# Designing a minibinder for a uracil-DNA glycosylase-like protein

The target is a uracil-DNA glycosylase-like domain-containing protein from a Candidatus Bathyarchaeota archaeon.

Target sequence: MRVCTPFLDRQLKVIKPRIIMTLGRHSTAYIFSKMGIKFYGITRVHGRVYEAEFLGWKCYVIPTFHPAAALYNVNLRDDLLEDLLKMKSILEASEKS

Starting binder: NEEEEEEEEMNALLWFLLQVMKLVPKGSQVTVPVQMMDADKGRDTLTQGIFTFERTPKGIEVDMDLSGMSKKLRKKFERRAKKLVKEFN

Structure prediction before any mutation:
Amino acid sequence: MRVCTPFLDRQLKVIKPRIIMTLGRHSTAYIFSKMGIKFYGITRVHGRVYEAEFLGWKCYVIPTFHPAAALYNVNLRDDLLEDLLKMKSILEASEKS
Amino acid sequence: NEEEEEEEEMNALLWFLLQVMKLVPKGSQVTVPVQMMDADKGRDTLTQGIFTFERTPKGIEVDMDLSGMSKKLRKKFERRAKKLVKEFN
């Protein structure tokens, strides 16, 4: 699964998500460019929680590996699940505030 | 075999989406913009679609906007989305 830049920009303006998970290097690099952050590789950034503001709404950005990468490297499955737990933690914190 | 690789990649994505839907609270929406190369008849054609999954009290529901996809590709996505809904429910 891959994301085209003009299409994604239009969808983000409509959806205004609270949490964006970017799957894989290409979508992560694109979102980082919108945030003004340099992208040095998915292995370095996966599972990190970034705060971003897009056109007046705030959201969290959590990069992770593309699920298809686990077909080629089974160790990534655990990484994907661990990164999901970061999203769960943010969802739980959001409910209290 | 490109079709087998695409199917395996789609199954991996659906597995991940199932994990996501299991952990989101009831009433949540998960929106998944997708882009795929439609290599049907040897043409490189980018196609786009949007899936909206909702976590309901009874399970999950899916809404799809696949208007930019070929008929063949739409059928594949619809079938996979229905399978995910069945597995969750």

Every structure here, and every gain, loss or tie in binding, is computed rather than measured.

## The first helix and the strands

Q: Binder E9 and Q19, in the first helix, touch target A68 and L81, while Q35, in the first strand, hydrogen-bonds to target C4's backbone. Does the E9->M/Q19->V/Q35->S variant lose predicted affinity?

A: No, predicted affinity is preserved, and the start remains the incumbent, the best design so far. V19 adds target L84 while S35 only grazes C4, so gain and loss may cancel.

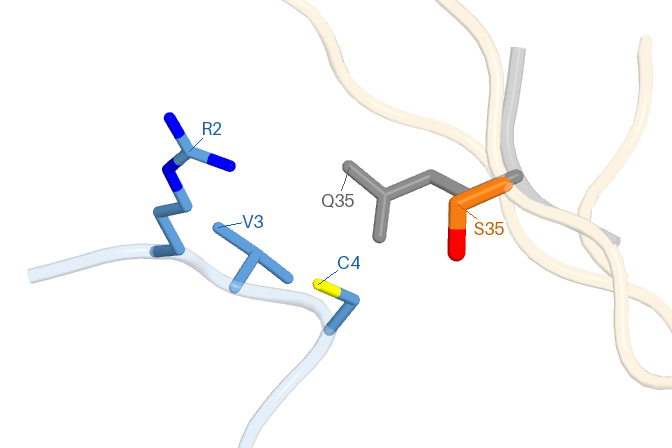
Q35->S beside target R2, V3 and C4, with the old side chain gray, the new one orange and target residues blue. Here and below, any dashes link polar atoms that lie close in one sampled model; the text counts only contacts that most of the models share.

Q: Binder A12 rests on target P67 and L71, and binder L23 on target L84 and K88. Would you expect A12->N/L23->M to stick better?

A: No, predicted binding stays roughly level, and the incumbent stands. N12 hydrogen-bonds to target R77, and M23 adds target L85, probably filling much the same role as leucine.

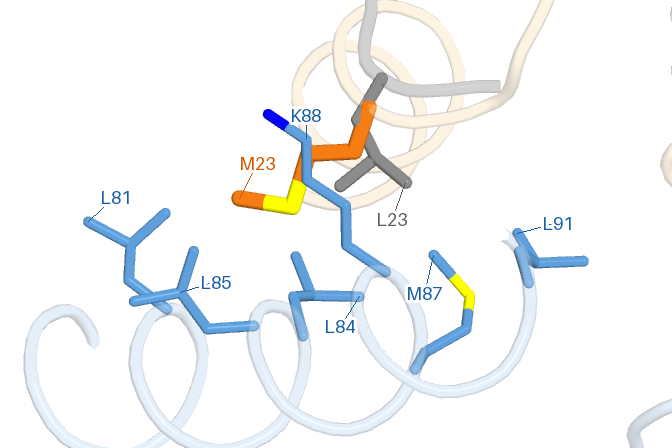
L23->M near target L84, L85 and K88.

Q: Binder Q35 bonds to target C4, and Q48, in the second strand, touches target F7. How would Q35->E/Q48->M change the modelled interaction?

A: It likely wouldn't, so neither edit is kept. E35 lies against target V3 and M48 stays on F7. The lost hydrogen bond again seems dispensable.

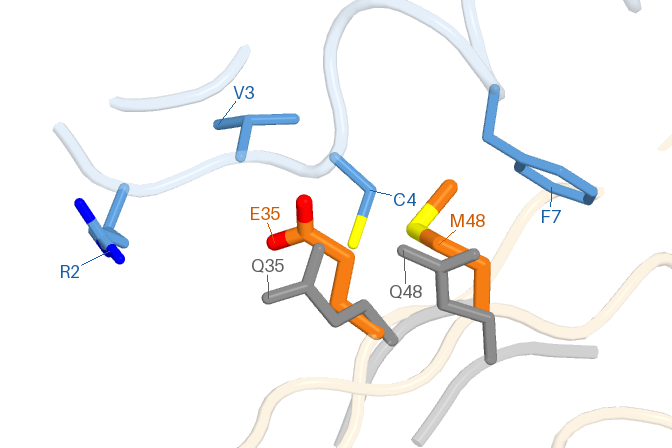
Q35->E/Q48->M with target V3, C4 and F7.

Q: Binder Q19 touches target L81, and I50 touches target F7 and Q11. Rank Q19->L/I50->N against the incumbent: which is predicted to bind more strongly?

A: The incumbent. The variant cannot be placed reliably, so contacts offer no explanation. Losing a nonpolar partner for target F7 may hurt, but neither edit is tested alone.

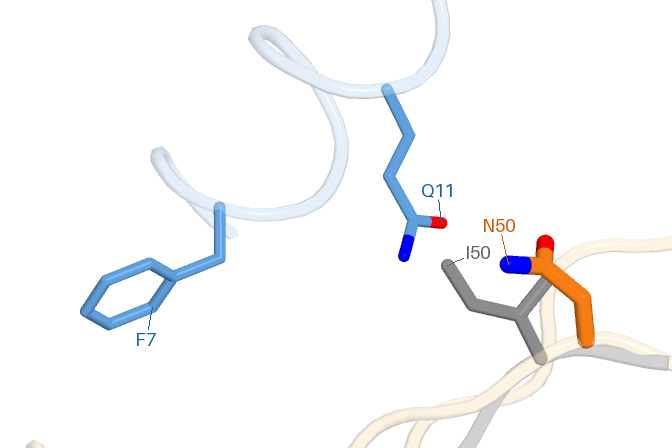
I50->N with target F7 and Q11.

Q: Binder E9 touches target A68, and P33, in the first strand, touches target F7. Does E9->L/P33->M lose predicted affinity?

A: No, it gains a great deal and becomes the incumbent. The binder shifts, and M33 pairs its backbone with target M21 and L23 while nestling against target S27, Y30 and I31. Proline lacks the amide hydrogen used in strand pairing, so replacing it plausibly lets the binder extend the target's sheet. L9 only brushes the target, though its share is not isolated.

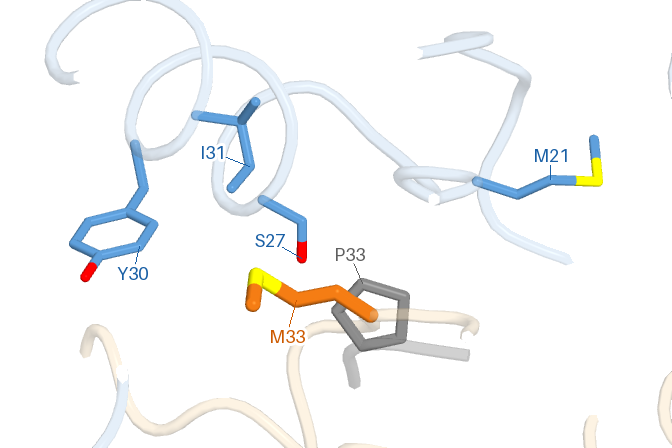
P33->M with target M21, S27, Y30 and I31, the old binder laid onto the new pose.

## The helix face, the loop and the first strand

Q: Binder W15 covers target R77, L80 and L81, and binder L23 meets target L84, L85 and K88. Should W15->Y/L23->W stick better?

A: No, predicted binding is far worse, and both edits are dropped. No trustworthy pose emerges to show why, though tryptophan may be too bulky at binder position 23.

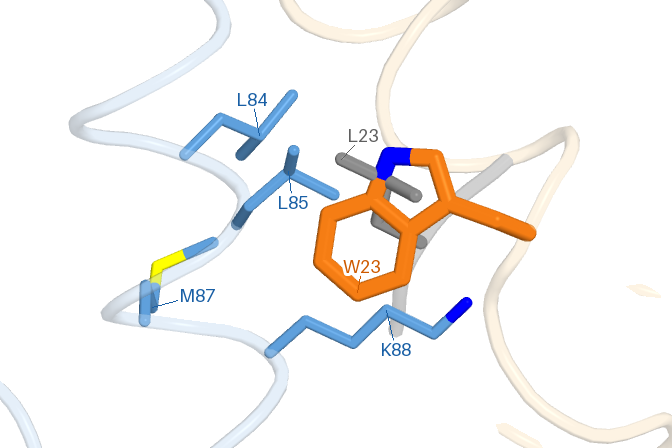
L23->W near target L84, L85 and K88.

Q: Binder V32 and V34 both touch target L23, and V34 also meets target H66 and S27. How would V32->L/V34->S change the modelled interaction?

A: Hardly at all, and the incumbent stays. L32 adds target M21 and S34 hydrogen-bonds to H66, perhaps offsetting the loss of binder Q35's bond to target H26.

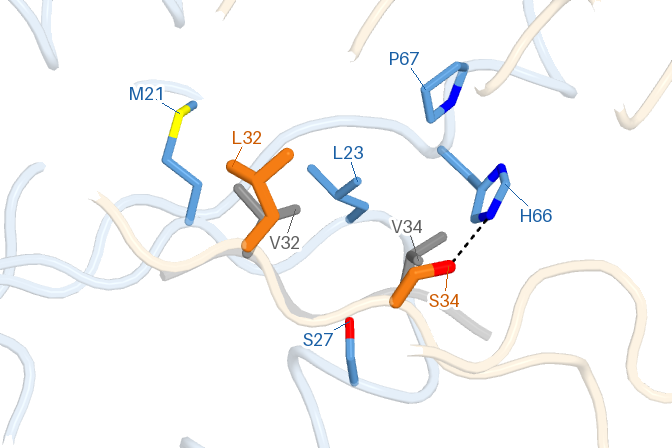
V32->L/V34->S with target M21, L23 and H66.

Q: Binder L23 lies on target L84, L85 and K88, loop residue P25 on target L91 and E92, and V34 on target L23 and H66. Which should bind more strongly, L23->F/P25->R/V34->L or the incumbent?

A: The incumbent is predicted to. R25 forms salt bridges with target E92 and E95, but binder S28 loses its contacts and L34 leaves target H66. Exposed salt bridges may not repay the disturbed fit.

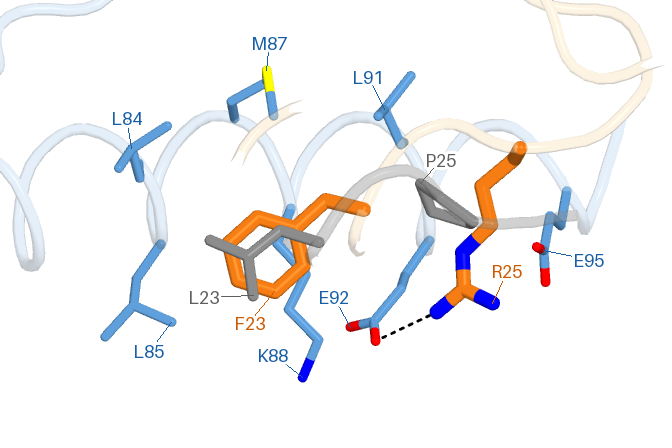
L23->F/P25->R with target L84, K88, E92 and E95.

Q: Binder A12 sits against target P67, A68 and L71, and V34 against target L23 and H66. Does A12->K/V34->N lose predicted affinity?

A: Yes, a large amount, so it is discarded. N34 hydrogen-bonds to H66, but the binder shifts, K12 finds no lasting partner and W15 leaves its patch. A long, charged side chain may not suit alanine's snug site.

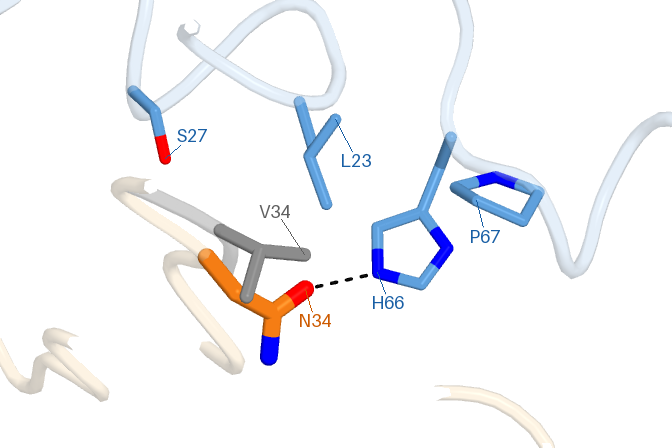
V34->N with target L23, H66 and P67.

Q: Binder M33 pairs with the target's strand, and Q35 hydrogen-bonds to target H26, S27 and H66. Would you expect M33->F/Q35->P to stick better?

A: No, predicted binding falls sharply, and the incumbent holds. F33 lies on target L8, Q11 and I15 with its backbone pairing gone, and P35 disengages. Either the rigid ring or proline's missing amide hydrogen could upset the strand.

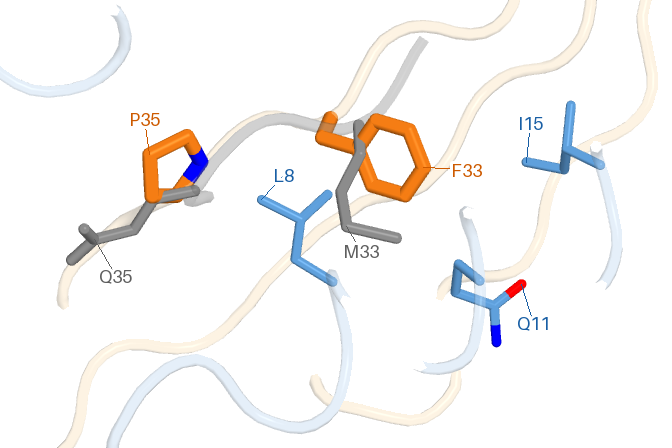
M33->F/Q35->P with target L8, Q11 and I15, the old binder laid onto the new pose.

Q: Binder W15 covers target R77, L80 and L81, and F16 reaches target L23, P67, L80 and L84. How would W15->E/F16->V change the modelled interaction?

A: It would weaken it greatly, so neither edit is kept. The binder moves, E15 just skims target L71 and V16 retains only P67. Shrinking both aromatics probably leaves this hydrophobic surface poorly covered.

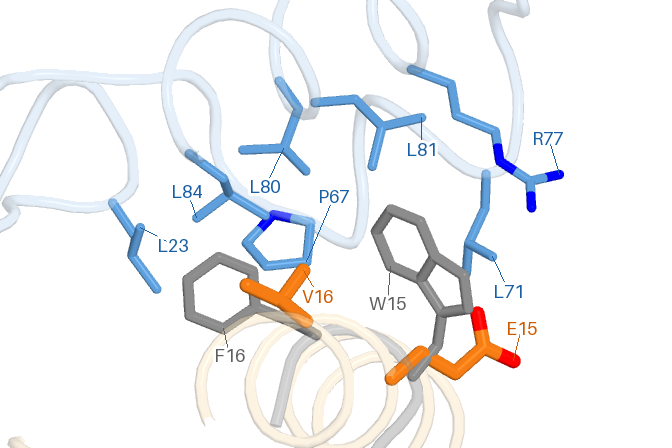
W15->E/F16->V with target P67, L71, L80 and L84.

## The sheet and its neighbouring helix

Q: Binder T31 pairs backbones with target I19 and M21, V32 touches target L23, and Q48 meets target L8 and S27. Rank T31->R/V32->G/Q48->F against the incumbent: which is predicted to bind more strongly?

A: The incumbent, by far. In a shifted pose, R31 loses the pairing, G32 has no stable contact and F48 meets target T5 and H26. Threonine and valine favor strands while glycine is floppy, which may explain the loss.

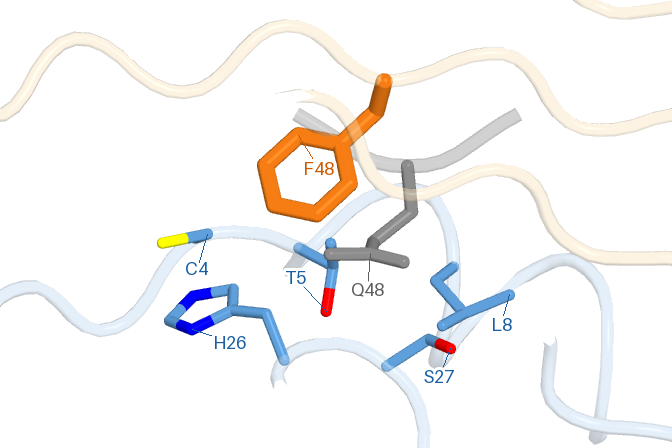
Q48->F with target T5, L8, H26 and S27.

Q: Binder F16 and L23 both lean on the target helix bearing L84, and D65, in the third strand, hydrogen-bonds to target Q11. Does F16->L/L23->E/D65->S lose predicted affinity?

A: No, it is about preserved, and the incumbent stays. L16 keeps only L84, but E23 forms a salt bridge with target K88 and S65 still bonds to Q11. The charge pair may compensate for lost packing.

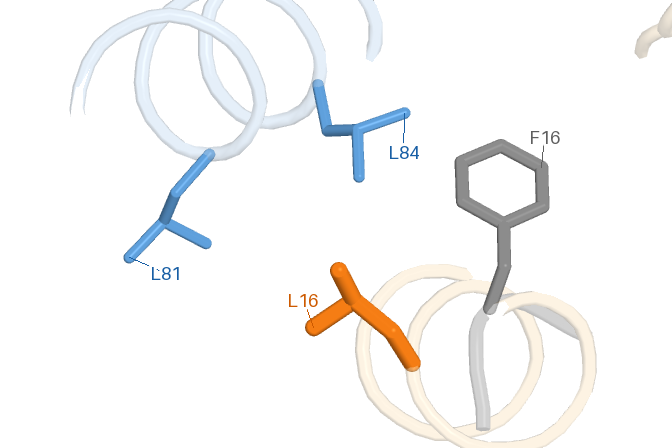
F16->L with target L81 and L84, the old binder laid onto the new pose.

Q: Binder W15 covers target R77, L80 and L81, P25 touches target L91 and E92, and Q35 bonds to target H26. Should W15->F/P25->E/Q35->S stick better?

A: No, predicted binding is worse, and the edits are dropped. F15 keeps only L81, and S35 touches H26 without bonding to it. E25 pairs with target K88 but sits near E92, where like charges may repel.

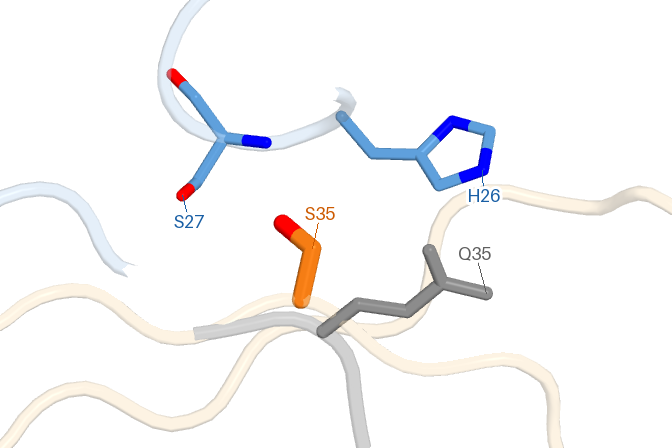
Q35->S with target H26 and S27.

Q: Binder W15 has those same partners, and S28 touches target L91 and hydrogen-bonds to target E95. How would W15->Q/S28->A change the modelled interaction?

A: It likely wouldn't, and the incumbent remains. Q15 makes no persistent contact, and A28 keeps only L91. Tryptophan thus seems dispensable here, suggesting that partner edits contributed to the earlier losses involving binder position 15.

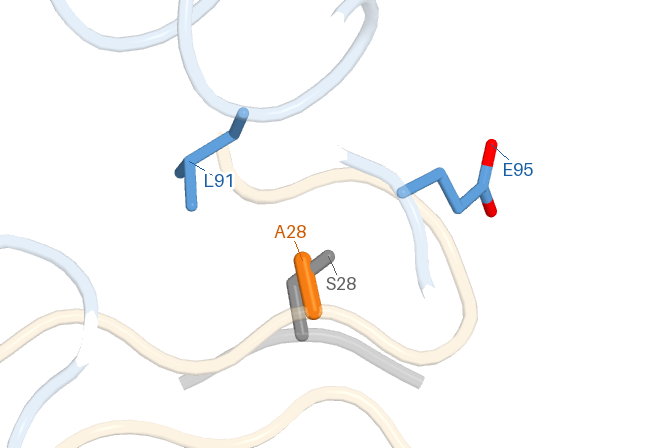
S28->A with target L91 and E95.

Q: Binder G27 and third-strand S67 have no lasting target contacts, while Q48 meets target L8 and S27. Which should bind more strongly, G27->K/Q48->M/S67->F or the incumbent?

A: The variant is predicted stronger and becomes the incumbent. F67 settles on target F7, L8 and Q11, M48 touches target L8, H26 and S27, and K27 grazes target E95. Added nonpolar cover around L8 is a plausible cause, though no edit is isolated.

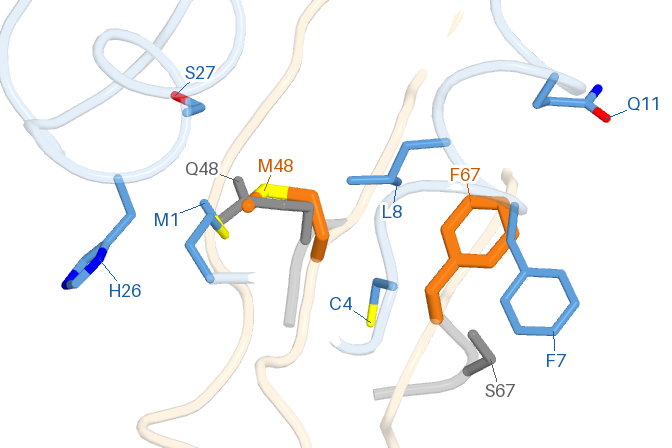
Q48->M/S67->F with target F7, L8, Q11, H26 and S27.

Q: Binder Q35 hydrogen-bonds to target H26 and H66, and I50 touches target Q11 and L12. Does Q35->M/I50->N lose predicted affinity?

A: No, it gains, and both edits are kept. M35 lies on H26 and retains the backbone bond to H66, N50 meets target I15, and binder W15 adds target P67 and L71. The contacts do not single out a cause. I50->N fared worse earlier with another partner edit and starting pose, so context probably matters.

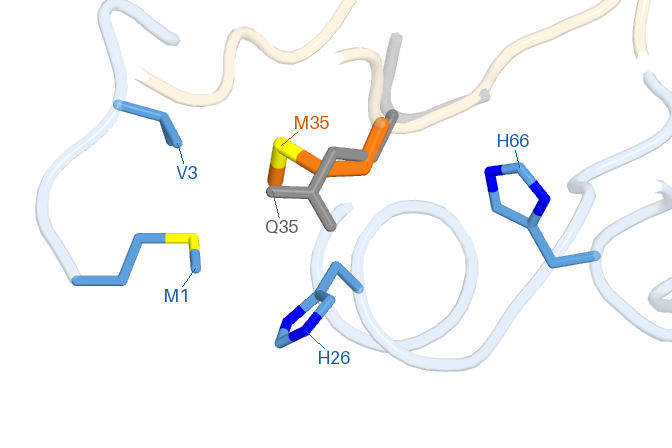
Q35->M with target H26 and H66.

## The whole interface

The best design carries E9->L/G27->K/P33->M/Q35->M/Q48->M/I50->N/S67->F. It is predicted to bind far better than the start, with a confidently modelled interface.

Final binder: NEEEEEEELMNALLWFLLQVMKLVPKKSQVTVMVMMMDADKGRDTLTMGNFTFERTPKGIEVDMDLFGMSKKLRKKFERRAKKLVKEFN

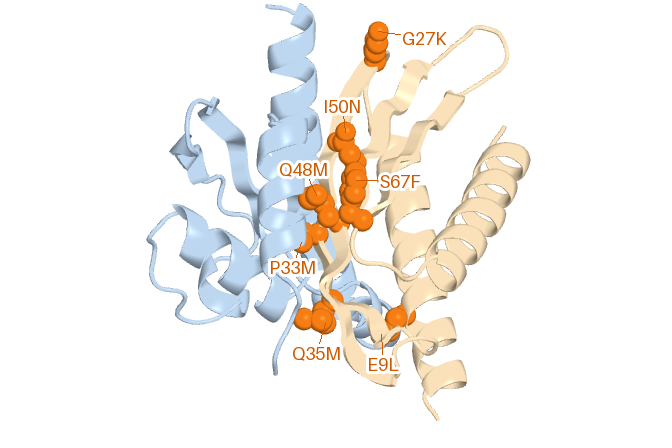
The final complex, with the target pale blue, the binder pale orange and side chains that differ from the start as orange spheres.

The predictions favor, above all, a binder strand that pairs with target I19, M21 and L23. That suggests strand-friendly residues at binder 31 and 32, methionine at 33 against target Y30 and I31, valine or serine at 34, and methionine at 35 against target H26. Variants with proline or glycine in this stretch fare poorly.

On the helix, they favor a small residue at binder 12 beside target P67, phenylalanine or leucine at 16 against target L84, and leucine at 23, where methionine or a glutamate facing target K88 is also tolerated. Binder W15 covers much surface but appears replaceable. On the other strands, methionine at 48 and phenylalanine at 67 suit the target helix running from F7 to I15.

The predictions discourage lysine at binder 12, aromatics at 23, charges in place of P25, and shrinking 15 and 16 together, although each warning rests on edits made in combination.